Computed Effects of Mutations in a Minibinder Against Thioredoxin

The target was thioredoxin from Pezizomycotina.

Target sequence: MASSGVHNLQAHNSKADFDSARAETGTLMVVDFFATWCGPCKAIAPQVVKMSSTYPSARFYKIDVDEVPEVAQELSIRAMPTFVLFKDGQEVATVVGANPTALEAAIKQHV
Starting binder sequence, the first incumbent: DEESEEEDRRFERNFRLFANSVDEYFEKGLITPEIIELFLEYLRENFPRLARRPEQLRESRRLRDRLRRAQ

This is the structural model for those sequences.
């Protein structure tokens, strides 16, 4: 049975899983870097879920920076939330902060 | 020991990320009591030894004072 309410946003908890997802070609990958202590991260999450439904050709992931610190360090994540967009394994955009307008604009540009 | 050193590193990573984020929230006028208190609660629950240290208690007071001054 599919998990209700989580179909379009998934968290990867290991570097190996992240590297595999990033290597997939042909579609935009949107990564939400969050922390459980981050109020603004929680506040924007419902809007990110809506975006995952609006842009079904894009792949949406979230990463808890405390659970997978090596990925956050590799990408130089310094503030929460941060969204990093990948296409064909390459970083194409970064949106720092809980700014849904900027995030959606970046997604539209790269889908 | 090794377990204590890993706990210290994890604490420092989270605190640095929070501090950077809070500076941005203050700068943009987005800071709220919930933001500060969620982080301090997280520290108390996940790092009780480190959260009780005098230097951490002073830092927690500074954060709350900074919020009070900004409101």
């Amino acid at each position: 049975m599919a998990s209700s309410g989580v179909h379009n946003l998934q968290a990867h908890n290991s570097k190996a899983d992240f590297d595999s997802a990033r290597a997939e070609t042909g579609t935009l990958m949107v990564v939400d870097f969050f922390a459980t202590w981050c109020g603004p991260c929680k506040a924007i999450a419902p809007q990110v879920v809506k975006m995952s439904s609006t842009y079904p050709s894009a792949r949406f992931y979230k990463i808890d920076v405390d659970e997978v610190p090596e990925v956050a360090q590799e990408l130089s994540i310094r503030a929460m939330p941060t969204f990093v967009l990948f296409k064909d394994g390459q970083e194409v955009a970064t949106v720092v902060g809980a700014n849904p307008t900027a995030l959606e604009a970046a997604i539209k540009q790269h889908v | 020991d090794e377990e204590s050193e890993e706990e210290d590193r994890r604490f420092e990573r989270n605190f640095r990320l929070f501090a950077n984020s809070v500076d941005e929230y203050f700068e943009k006028g987005l800071i709220t009591p919930e933001i500060i208190e969620l982080f301090l609660e997280y520290l108390r629950e996940n790092f009780p030894r480190l959260a009780r240290r005098p230097e951490q208690l002073r830092e927690s007071r500074r954060l709350r004072d900074r919020l009070r001054r900004a409101q």

Every structure and every effect reported here was computed, and none has been confirmed by experiment.

1. The R13K, E24D, L38V mutant, set against the incumbent, was predicted to be a far weaker binder of the target, so the incumbent stayed. In the incumbent, binder Arg13 (helix 1) packed against target Pro69. Binder Glu24 (helix 1) only grazed target Ala79, Val96 and Gly97, and binder Leu38 (helix 2) made equally slight contact with target Trp37, Gly39 and Lys42. The mutant could not be placed with confidence, so its new contacts were unreadable. All three mutations kept the charge or greasy character of the original residue, and the old contacts did not explain so large a loss.

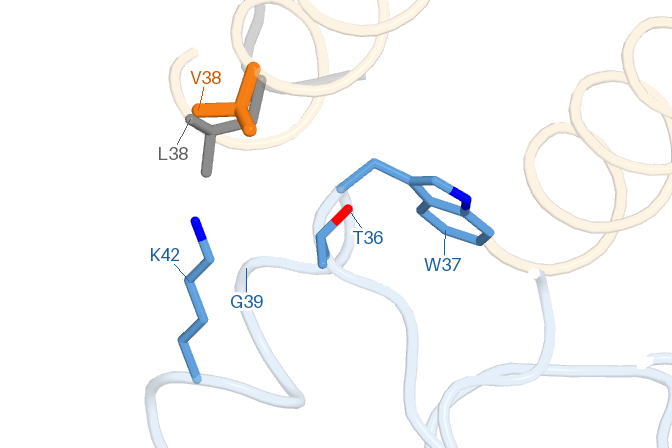
L38V on binder helix 2, with the old side chain in gray, the new one in orange and target residues Thr36, Trp37, Gly39 and Lys42 in blue; the mutant is laid onto the earlier design's pose. In every panel, a dashed line is a polar contact in that particular model; the description keeps to bonds found in a majority of the models.

2. The effect of R10Y, N14Y, L17S on binding was predicted to be strongly negative, and the incumbent was kept. All three positions lie on binder helix 1. Arg10 had formed a salt bridge with target Asp66, Asn14 had hydrogen-bonded to target Trp37 and Asp66, and Leu17 had packed among target Trp37, Val65, Ile77 and Arg78. The mutant had no reliable placement. The set removed a positive charge facing an acid and put a small polar serine in a largely greasy contact, either of which may have contributed; the mutations were not separated.

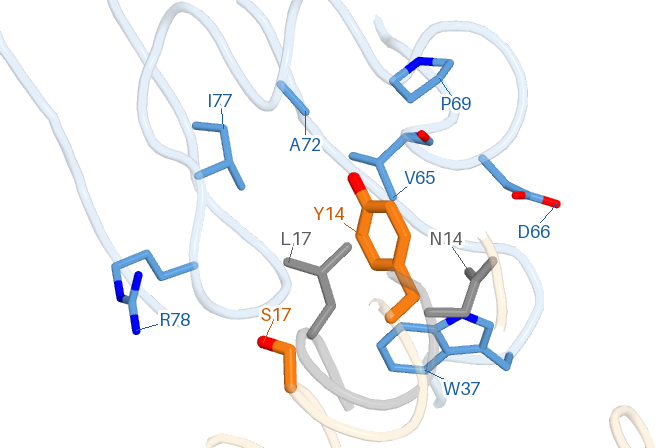
N14Y and L17S, laid onto the earlier design's pose, with target residues Trp37, Val65, Asp66, Pro69, Ala72, Ile77 and Arg78.

3. With S21Q adopted, the target was predicted to be held much more weakly, and the incumbent stood. Binder Ser21, on helix 1, had packed on target Ala79 and hydrogen-bonded to the backbone of target Met80. The model gave no dependable position for Gln21. Glutamine is also polar, so its greater size was the likelier problem, though this remained an inference.

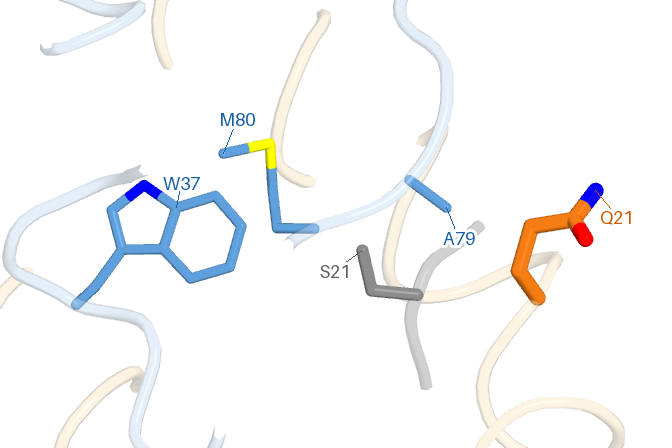
S21Q, laid onto the earlier design's pose, with target residues Trp37, Ala79 and Met80.

4. What happened to predicted binding with Y42R was that it went down sharply, leaving the incumbent in place. Binder Tyr42, on helix 2, had packed its ring on target Trp37 and hydrogen-bonded to target Asp66. No pose of the mutant was trustworthy enough to show what Arg42 did instead. Arginine could in principle have paired with the acid, but it lacks an aromatic ring to set against the tryptophan, which may have mattered more.

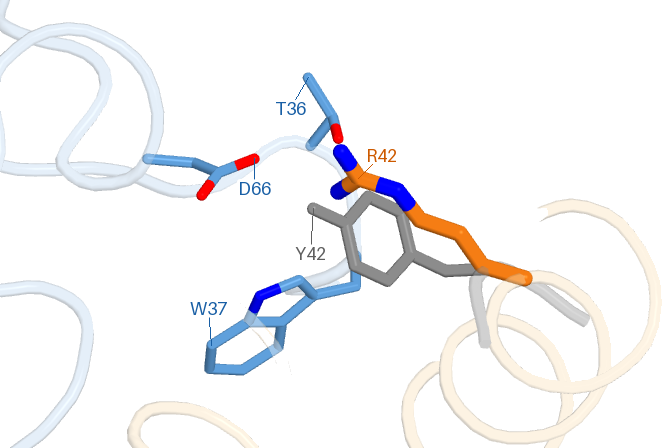
Y42R, laid onto the earlier design's pose, with target residues Thr36, Trp37 and Asp66.

5. The R10V, L17F, N20Y mutant was predicted to be a large regression from the incumbent, which was retained. On binder helix 1, Arg10 had held its salt bridge with target Asp66, Leu17 had packed on target Trp37, Val65, Ile77 and Arg78, and Asn20 had hydrogen-bonded to the backbone of target Arg78. The replacements' contacts could not be assigned confidently. Loss of the charge at 10 and added bulk at 17 and 20 were all plausible causes, and nothing here told them apart.

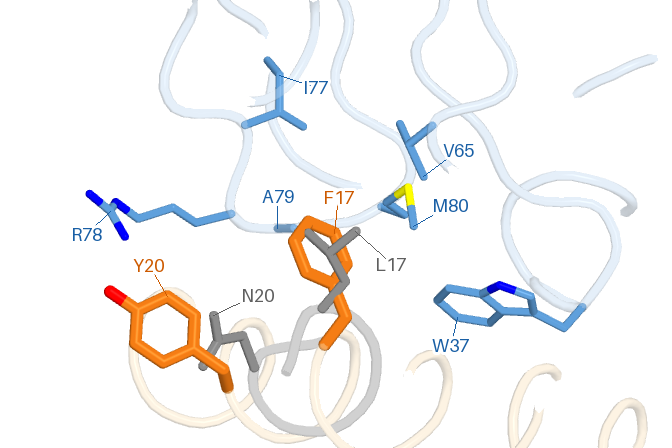
L17F and N20Y, with target residues Trp37, Val65, Ile77, Arg78, Ala79 and Met80.

6. With N14H, F18V, L38E present, the binder's predicted hold on the target loosened greatly, and the incumbent was unchanged. Binder Asn14 had hydrogen-bonded to target Trp37 and Asp66, binder Phe18 had packed on target Trp37, and binder Leu38, on helix 2, had lightly touched target Trp37, Gly39 and Lys42. The mutant's placement was too uncertain to read. F18V removed an aromatic ring facing a tryptophan, and L38E put a charge in place of a greasy side chain; either could have hurt, but the blame could not be divided.

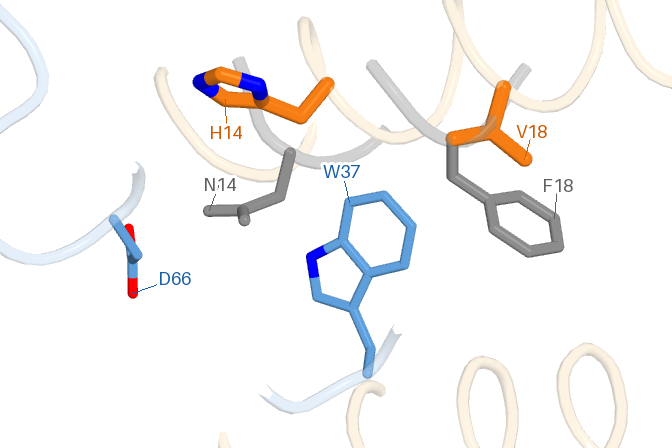
N14H and F18V, laid onto the earlier design's pose, with target residues Trp37 and Asp66.

7. The L50I mutant, set against the incumbent, was predicted to be a far stronger binder of the target, and it became the new incumbent. Residue 50 sits toward the end of binder helix 2 and had no lasting contact with the target either as leucine or as isoleucine. The two side chains are both greasy and equal in size, differing only in shape. The contacts therefore did not explain the gain; an indirect effect through the binder's own packing was possible but not shown.

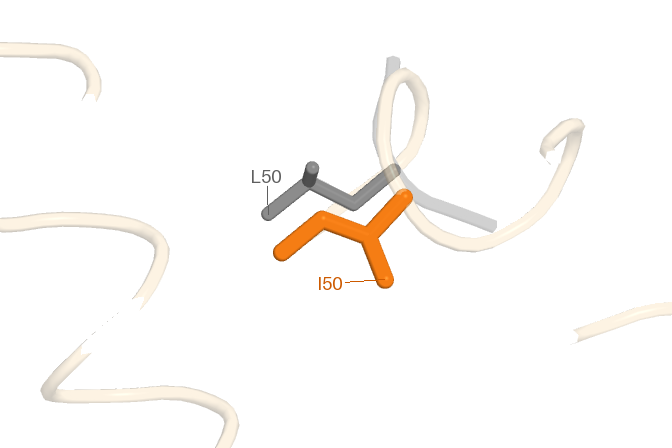
L50I, with no target residue close enough to be drawn.

8. The effect of R16K, L17V, Y25V on binding was predicted to be strongly negative, so the L50I design remained the incumbent. Binder Arg16 had only brushed target Arg78. Binder Leu17 had packed on target Trp37, Val65, Ile77, Arg78 and Met80, while binder Tyr25 had packed on target Pro40 and hydrogen-bonded to the backbone of target Met80. The mutant gave no pose worth interpreting. Valine is smaller than either leucine or tyrosine, so lost contact surface at 17, 25 or both was a reasonable suspicion.

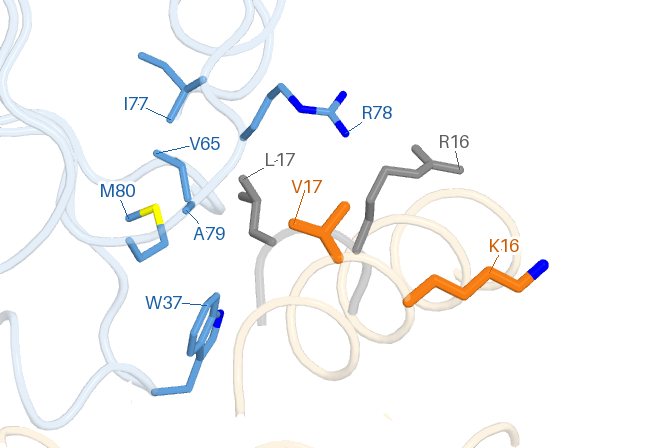
R16K and L17V, laid onto the earlier design's pose, with target residues Trp37, Val65, Ile77, Arg78, Ala79 and Met80.

9. With P48E, Q56L, L57A adopted together, the target was predicted to be held more tightly, and this mutant became the incumbent, keeping L50I. Position 48 lies on binder helix 2 and positions 56 and 57 on helix 3; none had a steady target contact before or after. Elsewhere, binder Glu24 now packed on target Ala79, and binder Tyr25 gained packing on target Gly97 and a hydrogen bond to the backbone of target Ala98. In exchange, the binder lost Arg10's salt bridge with target Asp66, Arg13's packing on target Pro69 and Asn14's hydrogen bond to target Trp37. The benefit was presumably indirect, and no single mutation could be credited.

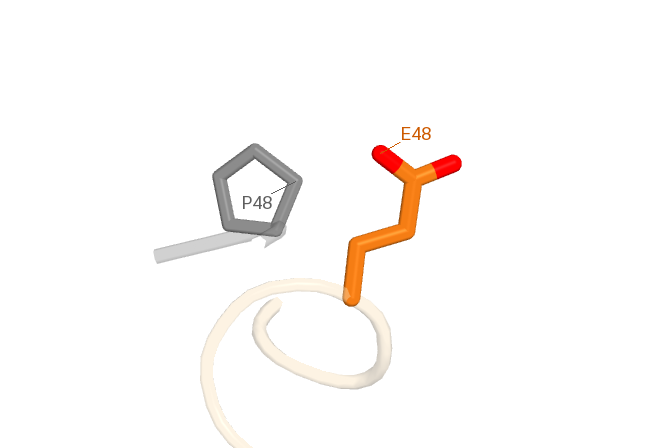
P48E, with the old binder laid onto the new pose and no target residue close enough to be drawn.

10. What happened to predicted binding with F39Y was that it went down sharply, and the incumbent stayed. Binder Phe39, on helix 2, had packed on target Pro40, and Tyr39 did the same. The recorded contact thus did not account for the loss. Tyrosine adds a polar hydroxyl to an otherwise similar ring, and that group may have been poorly tolerated there.

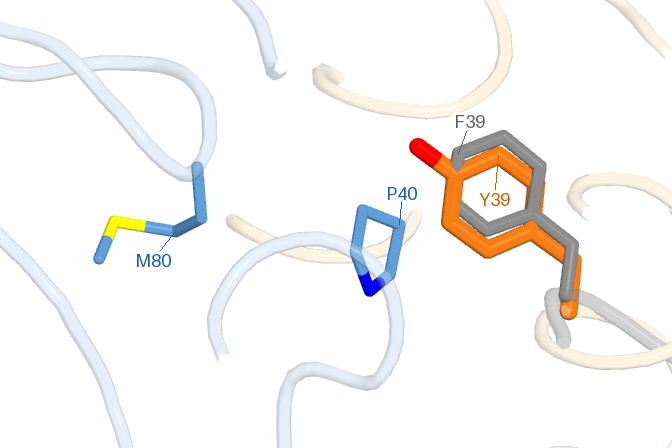
F39Y, with target residues Pro40 and Met80.

11. The Y42M mutant was predicted to be a large regression from the incumbent, which was kept. Binder Tyr42 had packed on target Trp37, its earlier hydrogen bond to target Asp66 no longer being present in this incumbent. Met42 made no steady contact with the target at all. Methionine is greasy but not aromatic, which suggested that greasiness alone did not suffice beside the tryptophan.

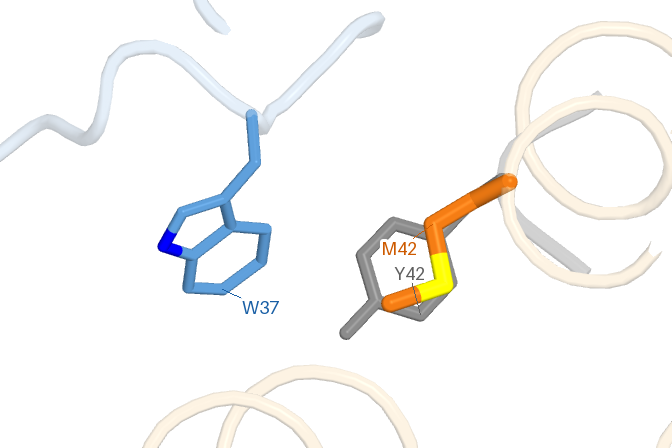
Y42M, with target residue Trp37.

12. With Y25F present, the binder's predicted hold on the target was about the same, and the incumbent was not replaced. Binder Tyr25 had packed on target Pro40, Gly97 and Ala98 and hydrogen-bonded to the backbones of target Met80 and Ala98. Phe25 lost both hydrogen bonds, kept the packing and added target Pro81. The retained aromatic surface probably offset the missing hydroxyl.

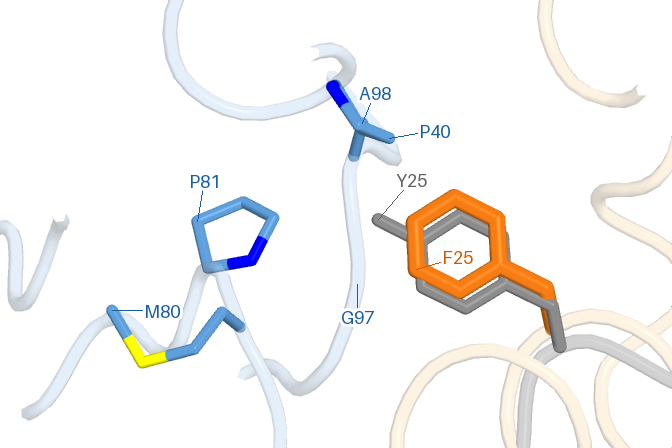
Y25F, with target residues Pro40, Met80, Pro81, Gly97 and Ala98.

13. The R10M, N14M, Y25R mutant, set against the incumbent, was predicted to be a far weaker binder of the target, and the incumbent stood. Binder Arg10 had only skimmed target Asp66, and Met10 had no steady contact. Binder Asn14 exchanged its hydrogen bond to target Asp66 for packing on target Trp37, Cys38, Gly39 and Lys42. Arg25 formed a salt bridge with target Asp66 and hydrogen-bonded to the backbone of target Val65, giving up Tyr25's contacts with target Pro40, Met80, Gly97 and Ala98. The whole binder sat differently, so no one mutation could be blamed, though a charged residue was a poor match for the greasy surface Tyr25 had covered.

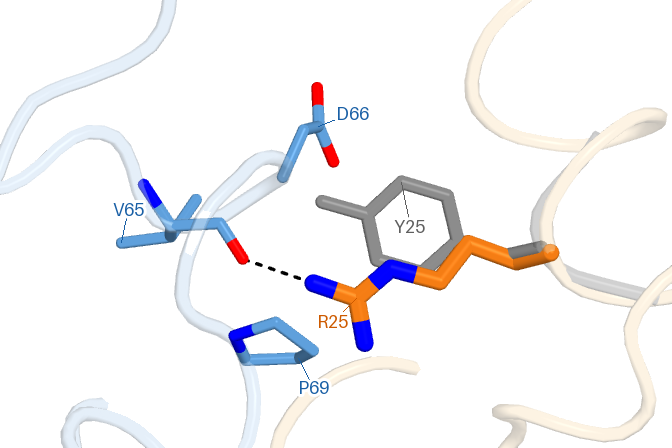
Y25R, with the old binder laid onto the new pose and target residues Val65, Asp66 and Pro69.

14. The effect of R13M on binding was predicted to be roughly neutral, and the incumbent was retained. Binder Arg13, on helix 1, had made only fleeting contact with target Gln73, and Met13 did likewise. Elsewhere, binder Arg10 gained a hydrogen bond to the backbone of target Asp66 and binder Leu17 gained packing on target Ala79, without a clear net benefit. A side chain so lightly engaged probably had little to lose, even with its charge removed.

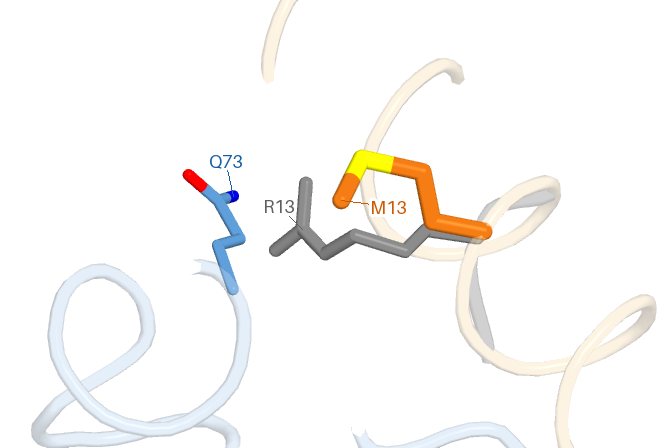
R13M, with target residue Gln73.

15. With N14Y adopted, the target was predicted to be held more weakly, and the incumbent remained. Binder Asn14 had packed on target Trp37 and hydrogen-bonded to target Asp66. Tyr14 packed on both residues but made no hydrogen bond to the acid. The lost polar contact was the likeliest reason, since packing on the tryptophan survived.

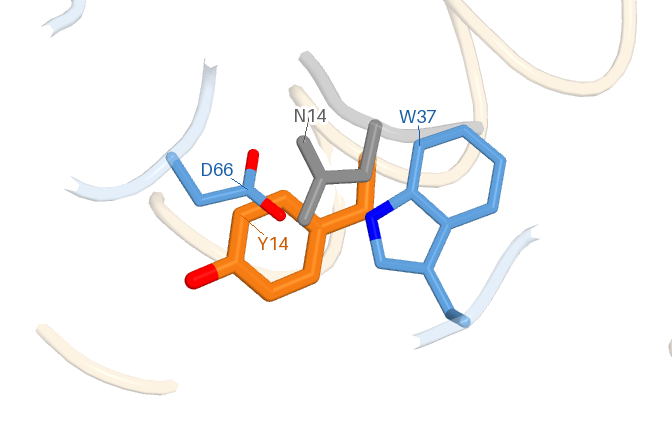
N14Y, with target residues Trp37 and Asp66.

16. What happened to predicted binding with Y42F was that it stayed about where it was, so the incumbent was kept. Binder Tyr42 had packed on target Trp37, and Phe42 did the same. The ring appeared to matter here, and the hydroxyl appeared dispensable.

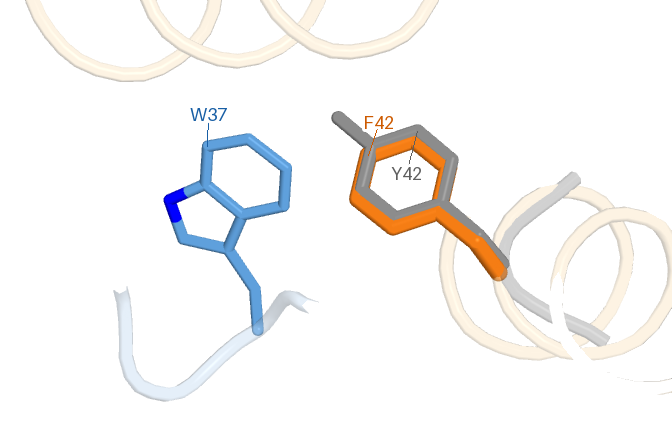
Y42F, with target residue Trp37.

17. The L38M mutant was predicted to bring no real change from the incumbent, which stayed. Binder Leu38, on helix 2, had packed on target Gly39 and Pro40; Met38 kept both contacts and reached target Ala43 as well. Both side chains are greasy and of similar size, which fitted the near-equal result.

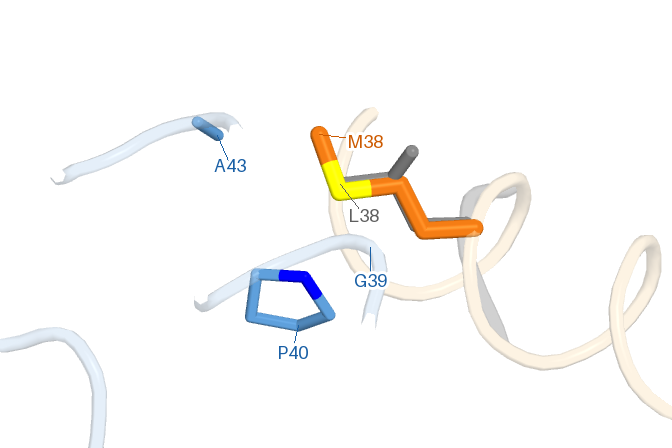
L38M, with target residues Gly39, Pro40 and Ala43.

18. With L38Q, F39L, Y42W present, the binder's predicted hold on the target loosened, and the incumbent was unchanged. All three helix 2 positions kept their partners: residue 38 on target Gly39 and Pro40, residue 39 on target Pro40, and residue 42 on target Trp37. Binder Ile35, however, lost its packing on target Pro40. A polar side chain at 38 or a missing ring at 39 might have weakened the greasy contact, but the mutations were not tested apart.

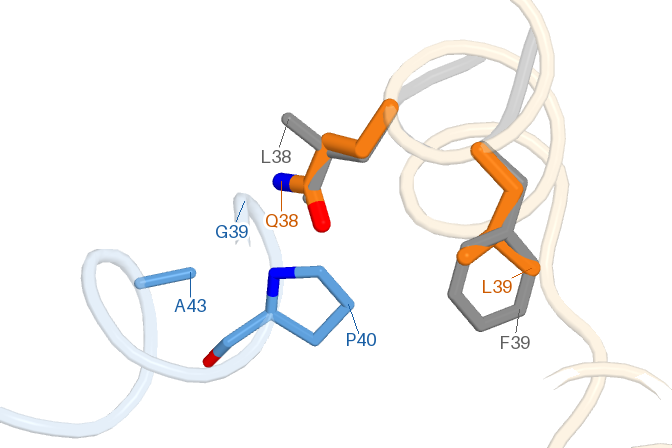
L38Q and F39L, with target residues Gly39, Pro40 and Ala43.

19. The S21V mutant, set against the incumbent, was predicted to be a far weaker binder of the target, and the incumbent stood. Binder Ser21 had packed on target Ala79 and hydrogen-bonded to the backbone of target Met80. Val21 kept the packing but lost the hydrogen bond, which valine's side chain cannot make. Binder Asn20's hydrogen bond to the backbone of target Arg78 and binder Leu30's packing on target Gly97 also disappeared. Loss of polar contact was the simplest explanation.

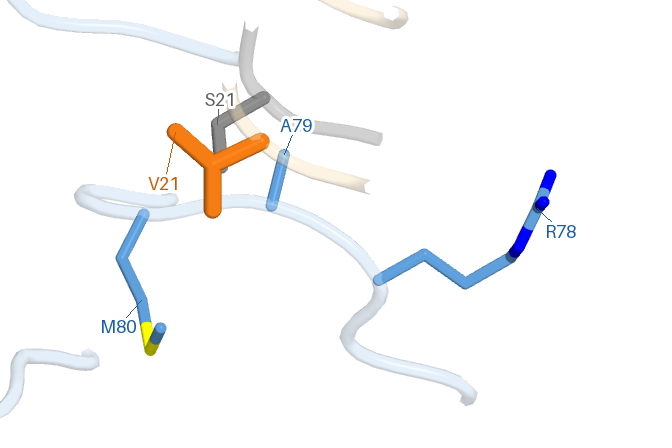
S21V, with target residues Arg78, Ala79 and Met80.

The best design overall was the mutant from paragraph 9, which carried P48E, L50I, Q56L and L57A and was predicted to bind far more strongly than the starting binder.

Final binder sequence: DEESEEEDRRFERNFRLFANSVDEYFEKGLITPEIIELFLEYLRENFERIARRPELARESRRLRDRLRRAQ

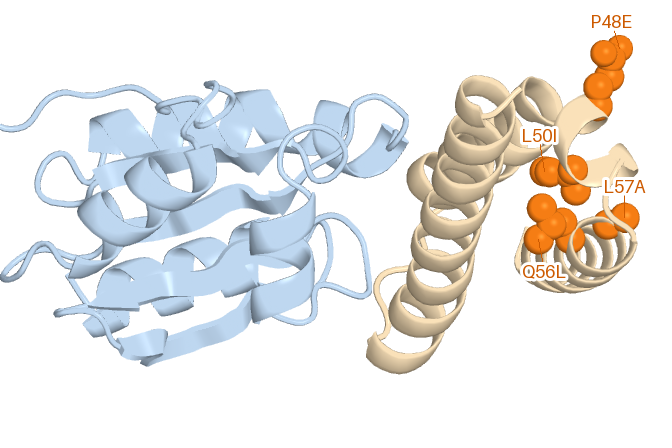
The whole final complex, with the target in pale blue, the binder in pale orange and the side chains that differ from the start shown as orange spheres.

For this target, the predictions favored a binder with two helices carrying most of the interface. On helix 1, position 21 called for a small side chain able to hydrogen-bond to the backbone of target Met80: both the larger glutamine and the nonpolar valine were predicted to be costly. Position 14 favored asparagine, which reached target Asp66, over tyrosine. Position 25 wanted an aromatic ring against target Pro40, Gly97 and Ala98, with or without a hydroxyl; valine and arginine appeared only in failing combinations.

On helix 2, position 42 needed an aromatic ring against target Trp37. Tyrosine and phenylalanine were predicted to serve equally, while arginine and methionine were to be avoided. Position 39 favored phenylalanine over tyrosine, and position 38 accepted leucine or methionine.

Other lessons were less certain. Leucine at 17, phenylalanine at 18 and asparagine at 20 all touched the target in the final model, and every set of mutations that changed them was predicted to do far worse, but none was tested alone. Position 13 tolerated methionine. Finally, the predicted gains came from positions 48, 50, 56 and 57, away from the target, so residues outside the interface deserved attention even where contacts could not explain their effect.